# Designing a nanobody against FlhE

The target is the flagellar protein FlhE from Gammaproteobacteria.

Target sequence: MKKIVKLTTWAAAVLLAQASLAATTDSWTSNKLAPNVVIAQTENSNFYTTPISVPKGALITTVSWDVGLYDNGAAGQFFTVCYARRYTTSYDICYDLTNMRVGSTTLFKGLDAKGQFKITGVLSGGTYPVYPRHRNTITVEYQY

Starting nanobody, numbered sequentially along the chain: EVQLVESGGGLVQAGGSLRLSCVASGISIKYSIMAWYRQPPGNERDWVATILQETTKYADSVKGRFTVSRDNAKNTLYLQMNSLEPEDTATYYCWDLFAKIWGQGTLVTVSS

Predicted complex (target, then binder):
């Protein structure tokens, strides 16, 4: 009598290997002329509309930026990038760009890639109005 | 309702110190740009200090003497004022730049 006390444990390992399929990644970039600043200590923002081509369910991986300084002699220049969730107008998650005007962050990682961004500058001191020629650039990387 | 309420003002001798507080309610200050201003009697409101997260900037007239800080758990902004001079006499105001609201102010009087 042949007997088959064969235990098969290899099927479970094969199924787990499929869970690591690489996500599709993509990005979008937008730049805008930095805002004119007429009055010190005011919010001056570029608003960046997320492209309609970003898929539903996509999640942010990395946000990067290139933000220029104003050359009007302002001793205090503060910059932020802020995120608003889809279906809200509240930009309530922010990263401080002030000391790294070209850089990247993972602060927004895992948030809905269809949310919106703004980059804000606030100046203290210096001469007004200032009409900058530089552009503020954002790049949003995401996966889906 | 959204409010900023300053406290800690009072009469102090020249060379003394005070700590001002600004308690926010109805909003979080964690991601906002917060500032202190002061209005000397009969004068315009002058910028004193600004804070964004850990980054601070100061007017030249207060550098080295004043320190702005915050406690996010208490939703409170602080101004530590050391080596006070009679010229520091003013009403001190807290400003939340993103919410666009002022506090009511707290009077600081520095006597000789």
């Amino acid at each position: 009598m042949k007997k088959i006390v064969k235990l098969t444990t290899w099927a479970a390992a094969v199924l787990l290997a499929q869970a690591s399929l690489a996500a599709t990644t993509d990005s979008w970039t937008s730049n805008k002329l930095a805002p004119n600043v007429v009055i010190a200590q005011t919010e001056n923002s570029n608003f960046y509309t997320t492209p309609i081509s970003v898929p539903k369910g996509a999640l942010i991986t990395t946000v990067s930026w290139d933000v220029g300084l104003y050359d009007n002699g302002a001793a205090g220049q503060f910059f932020t990038v802020c995120y608003a969730r889809r279906y809200t107008t509240s930009y309530d998650i922010c990263y401080d760009l002030t000391n790294m005007r070209v850089g990247s962050t993972t602060l927004f990682k895992g948030l809905d890639a269809k949310g919106q961004f703004k980059i804000t500058g606030v100046l203290s001191g210096g001469t007004y109005p200032v009409y900058p020629r530089h552009r503020n650039t954002i790049t949003v990387e995401y996966q889906y | 309702e959204v409010q900023l309420v300053e406290s800690g003002g009072g009469l102090v001798q020249a060379g003394g110190s005070l700590r001002l507080s600004c308690v926010a309610s109805g909003i979080s200050i964690k991601y906002s740009i917060m500032a202190w201003y002061r209005q000397p009697p009969g004068n315009e409101r002058d910028w004193v200090a600004t804070i964004l997260q850990e980054t601070t900037k100061y007017a030249d007239s207060v550098k080295g003497r004043f320190t702005v800080s915050r406690d996010n758990a208490k939703n409170t902004l602080y101004l530590q004022m050391n080596s006070l001079e009679p010229e520091d006499t003013a009403t001190y105001y807290c400003w939340d730049l993103f919410a666009k609201i002022w506090g009511q102010g707290t009077l600081v009087t520095v006597s000789s």

Every structure and binding outcome described here was computed, not measured.

## Around the target's Q41 and E43

Round 1 paired A35->N in CDR1 with T50->Y in CDR2, and according to the structural model, binding fell sharply. A35 had grazed the target's Q41, while T50 hydrogen-bonded to it and lay against F78. The variant could not be placed reliably. Either larger side chain may have crowded this spot, and the starting design remained the baseline.

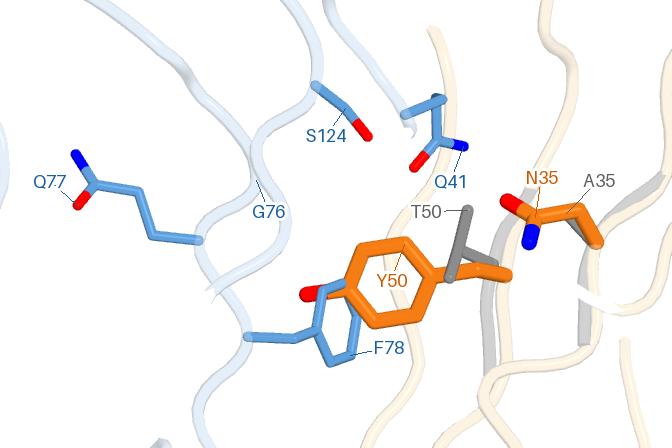
T50->Y and A35->N laid onto the earlier pose near Q41 and F78, with old side chains gray, new ones orange and target residues blue. The close-ups each come from a single predicted structure, whose polar contacts are dashed; the description keeps to bonds found in a majority of the models.

With K100->R applied to CDR3 in round 2, predicted binding was reduced. The lysine had formed a salt bridge with the target's E43, which arginine only brushed. The charge was the same, so arginine's broader tip perhaps fitted less well. Lysine stayed.

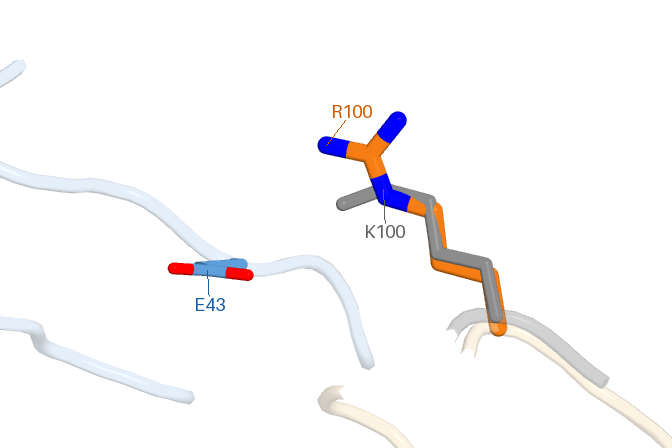
K100->R beside the target's E43.

Round 3 made two changes, S28->D in CDR1 and L97->S in CDR3, and the predicted outcome was a large improvement. Position 28 had no lasting target contact in either form. L97 had touched the target's Q41, E43 and V122, whereas serine kept only E43. The binder's F98 lost E43, but its W47 gained the target's A75 and G76, and its W95 gained Q41. A smaller residue at 97 may have let the nanobody settle differently, though neither mutation was tested alone. Both entered the baseline.

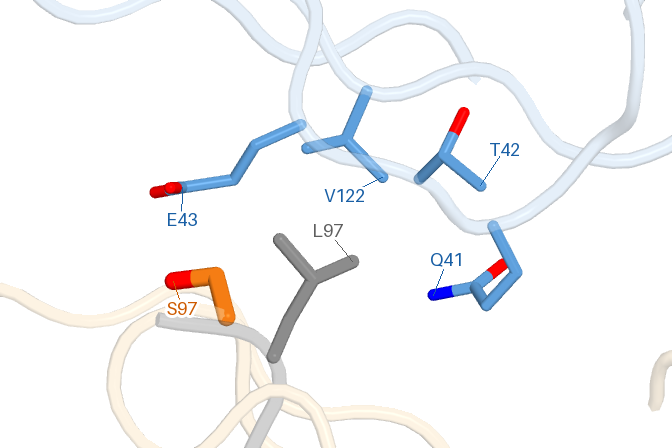
L97->S near the target's Q41, E43 and V122.

## The target's F78 and its surroundings

As a result of L52->I and T56->Y, both in CDR2, much of the predicted affinity was lost in round 4. L52 had rested against the target's F78, T80 and D96, while T56 only skimmed F78. No dependable binding arrangement emerged, so the two effects could not be separated, and both mutations were dropped.

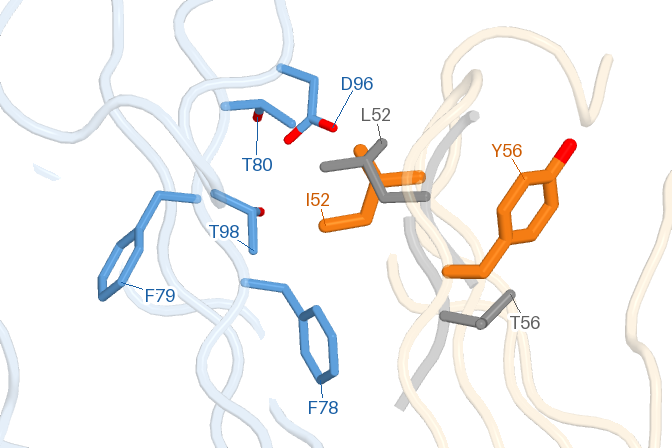
L52->I and T56->Y near the target's F78, T80 and D96.

Due to Y31->M in CDR1, the modelled interaction was badly undermined in round 5. Tyrosine had spanned the target's D92, I93 and C94, but methionine reached only C94. A flat ring probably covered this stretch better than a thin, flexible chain, and Y31 was kept.

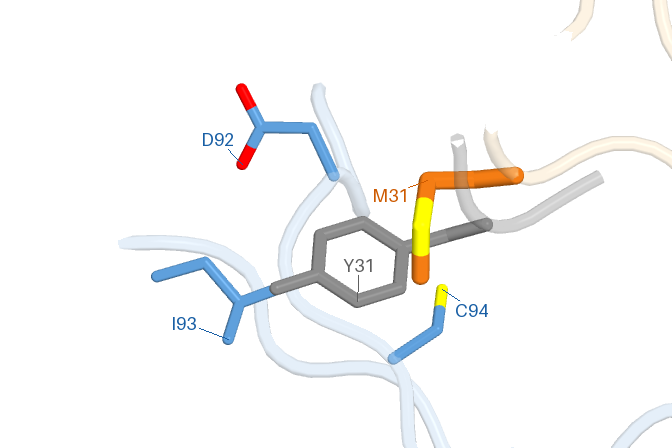
Y31->M beside the target's D92, I93 and C94.

Carrying I33->L in CDR1 and T50->S, the round 6 binder was predicted to bind far worse than the baseline. I33 had bridged the target's F78 and V122, and T50 also leaned on F78. The variant's position was left uncertain. Both swaps remove a branch next to the backbone, which may have loosened the fit, and neither was retained.

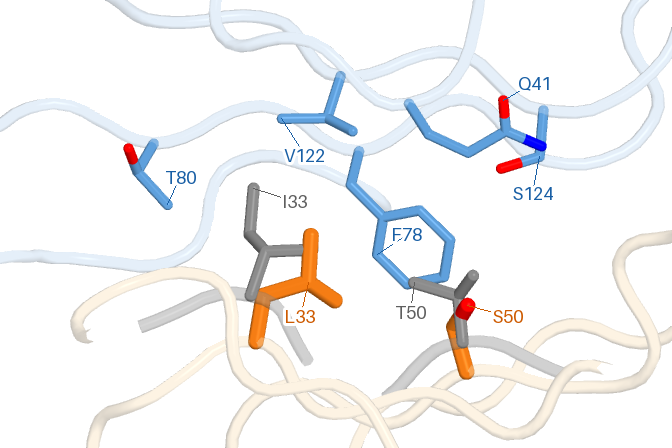
I33->L and T50->S near the target's F78 and V122.

Round 7 tried I33->P with L52->V, which the model expected to weaken binding greatly. Both original residues had touched the target's F78, and no credible complex was found without them. Proline restricts the backbone and valine has less reach than leucine, so either could have been responsible. The baseline stood.

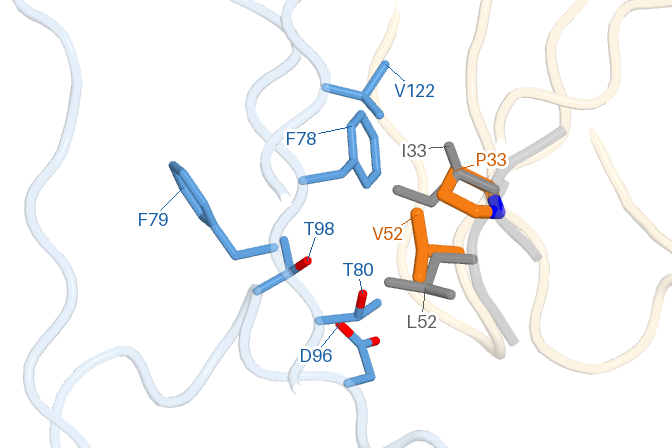
L52->V and I33->P near the target's F78, T80 and V122.

With I33->D and L52->I applied in round 8, binding was presumably much reduced. The model again could not settle on a placement. Aspartate put a charge where isoleucine had met the target's nonpolar F78 and V122, which is usually costly, but the change at 52 clouded the cause. The pair was discarded.

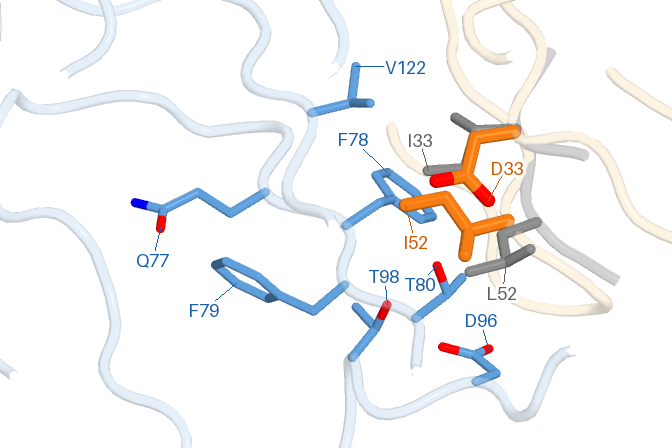
L52->I and I33->D laid onto the earlier pose near the target's F78, D96 and V122.

Round 9 made a single change, L52->F, and the computed result was a steep decline. Phenylalanine still met the target's F78, T80 and D96. The losses came elsewhere: the binder's W95 left V122, its W102 left Q41, and its K100 lost the salt bridge to E43. The bulkier ring may have shifted the whole nanobody, and leucine stayed.

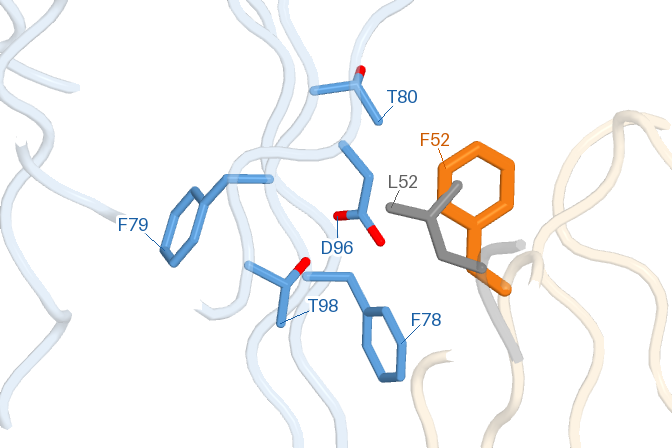
L52->F against the target's F78, T80 and D96.

As a result of T55->Y in CDR2, predicted affinity dropped heavily in round 10. Threonine had nestled against the target's F78 and T98 while hydrogen-bonding to D96 and N99. The variant had no trustworthy placement and was set aside. Tyrosine also has a hydroxyl, but probably holds it too far out to make those bonds.

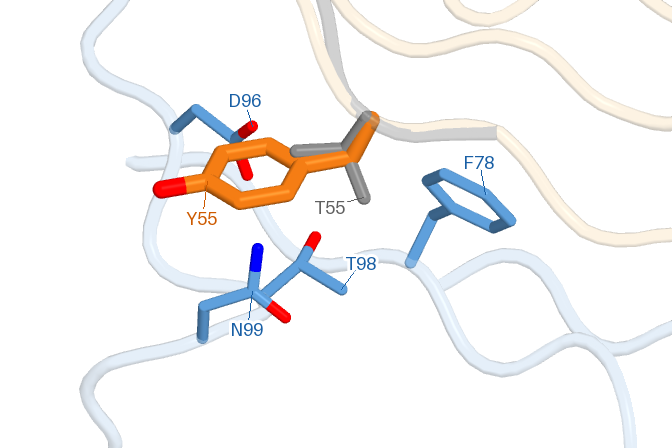
T55->Y laid onto the earlier pose near the target's F78, D96, T98 and N99.

## CDR3 and the Q41 loop

Due to S97->G, the predicted interaction was severely weakened in round 11. Serine had sat against the target's E43, and with glycine the model found no convincing fit. Removing the side chain may have both cost that contact and made CDR3 floppier. Serine was kept.

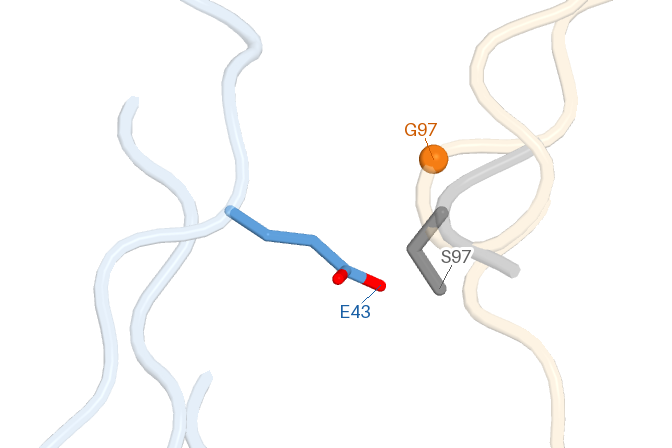
S97->G beside the target's E43.

Carrying W95->I in CDR3, the round 12 binder was predicted to bind better than the baseline. Tryptophan had touched the target's Q41 and V122, and isoleucine kept only Q41. However, the binder's A35 now met Q41, and its S97 hydrogen-bonded to both that residue's side chain and backbone. Removing the big ring plausibly let them approach. The gain came even though the binder's W102 left Q41 and its K100 lost the E43 salt bridge. This became the new baseline.

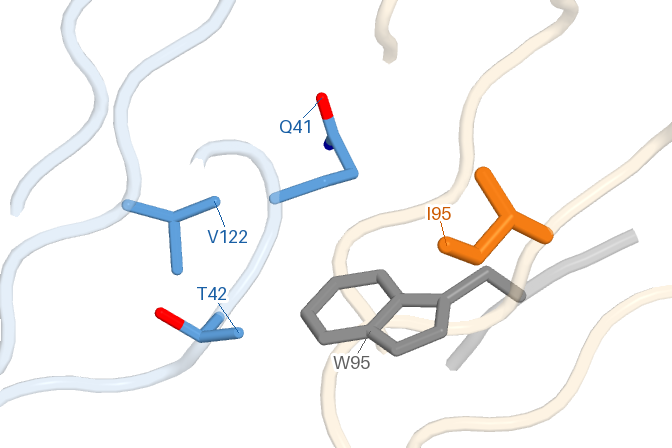
W95->I near the target's Q41, T42 and V122.

## Across the target's strands and loops

Round 13 combined L52->F with K100->S, and the model indicated weaker binding. Phenylalanine kept leucine's partners on the target. K100 no longer had a stable contact, and serine merely grazed the target's T42. The binder's I33 gained F78 and its T55 gained a hydrogen bond to N99, so the contacts did not explain the decline. The baseline was unchanged.

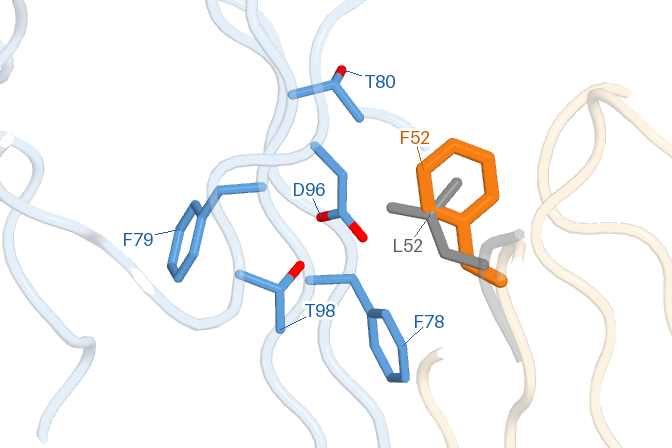
L52->F near the target's F78, T80 and D96.

With L52->I and I95->L applied in round 14, predicted binding was greatly reduced. The model could not say where this variant sat. Each swap kept size and greasiness but moved a branch point, so shape probably mattered against the target's F78, T80 and D96, at its Q41, or both. Neither was adopted.

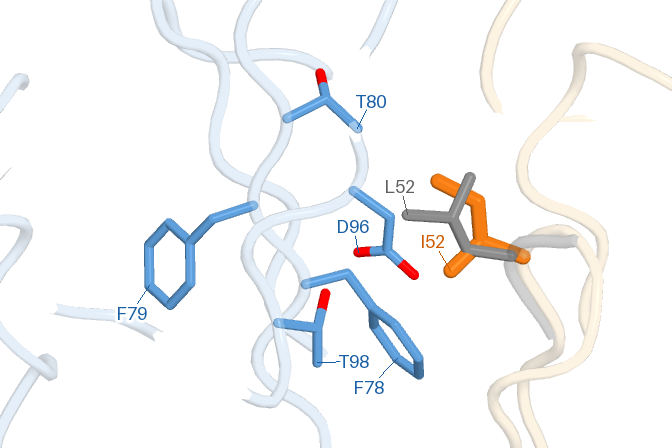
L52->I beside the target's F78, T80 and D96.

Round 15 introduced A35->Y and, in CDR2, K57->M, and the expected outcome was a major decline. A35 had fitted against the target's Q41, and K57 had lain along G76 and F78. No reliable complex resulted. Tyrosine may have been too big, or lysine's charged tip may have been missed, and both originals stayed.

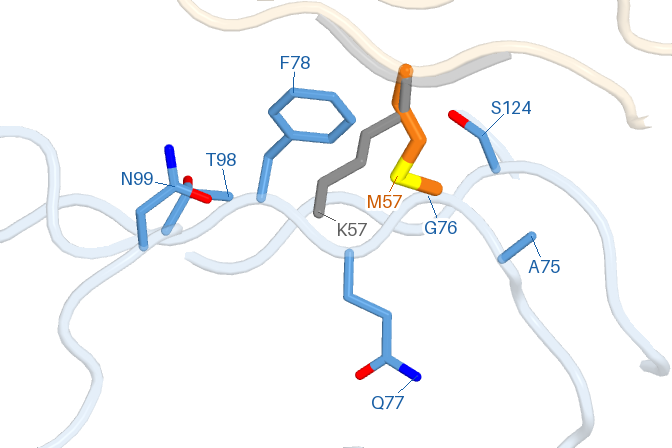
K57->M laid onto the earlier pose near the target's G76 and F78.

As a result of T50->S and T56->S, a great deal of predicted affinity was lost in round 16. S50 still touched the target's F78 but lacked threonine's hydrogen bond to S124, while position 56 still only skimmed F78. The binder's Y37 lost its hold on Q41, hydrogen bond included, and its L52 lost T80. Its I33 gained F78 and a backbone hydrogen bond to Q41, suggesting a shifted fit that did not compensate. Both threonines were retained.

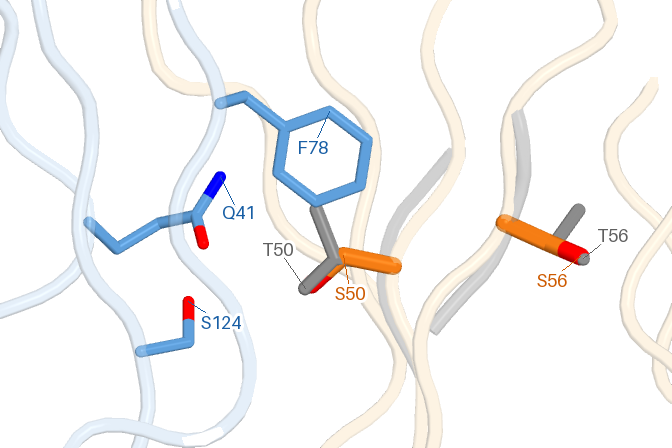
T50->S and T56->S near the target's Q41, F78 and S124.

Due to S97->H, the modelled interaction was deeply undermined in round 17. Serine had hydrogen-bonded to the target's Q41 and touched V122. The histidine variant could not be positioned with confidence and was dropped. Histidine can form hydrogen bonds too, but its ring probably needed more room.

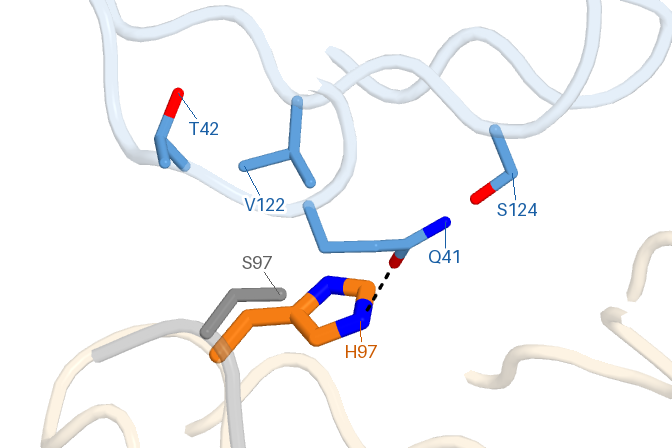
S97->H near the target's Q41 and V122.

Carrying L52->I alone, the round 18 binder was predicted to bind far worse than the baseline. Leucine's fit against the target's F78, T80 and D96 gave way to an uncertain placement, and leucine stayed. Isoleucine branches closer to the backbone, which apparently did not suit this site. This mutation could therefore explain rounds 4, 8 and 14, leaving its companions there unjudged.

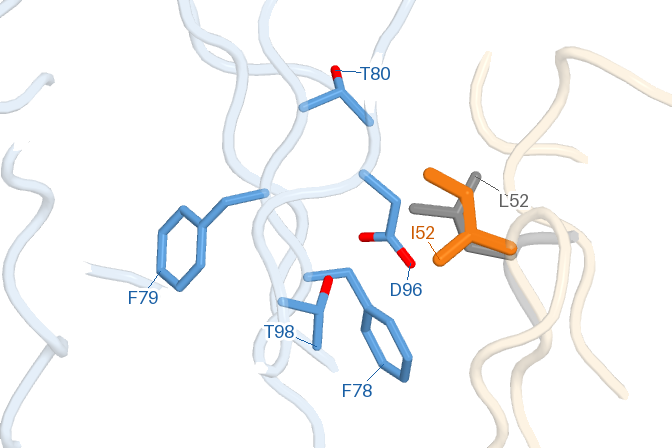
L52->I against the target's F78, T80 and D96.

## The whole interface

The best design came from round 12. It carried S28->D, L97->S and W95->I, and was predicted to bind far better than the start, with a confidently modelled interface.

Final sequence: EVQLVESGGGLVQAGGSLRLSCVASGIDIKYSIMAWYRQPPGNERDWVATILQETTKYADSVKGRFTVSRDNAKNTLYLQMNSLEPEDTATYYCIDSFAKIWGQGTLVTVSS

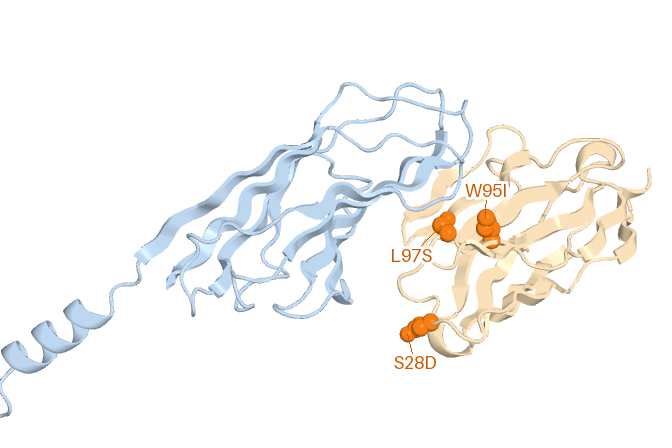
The final complex, with the target pale blue, the binder pale orange and side chains that differ from the start as orange spheres.

On the target's F78 face, the predictions favor a closely fitted set of binder residues: leucine at 52, threonines at 50 and 55 to hydrogen-bond with S124 and D96, and K57 alongside. The binder's nonpolar I33 covers V122, and its W47 lies over A75, G76, S124 and G125. Tyrosine was preferred to methionine at binder position 31, although it was not among the final design's main contacts.

Around the target's Q41, the predictions favor compact binder side chains, A35 and I95, with hydrogen bonds from S97 and Y37. The binder's F98 rests against E43, where a salt bridge appeared dispensable.

They argue against isoleucine or phenylalanine at 52, tyrosine at 55, and glycine or histidine at 97. Changes at 33, 35, 50, 56 and 57 also fared poorly, but were only tried in pairs. On this target, even a swap between similar residues could undo the predicted fit.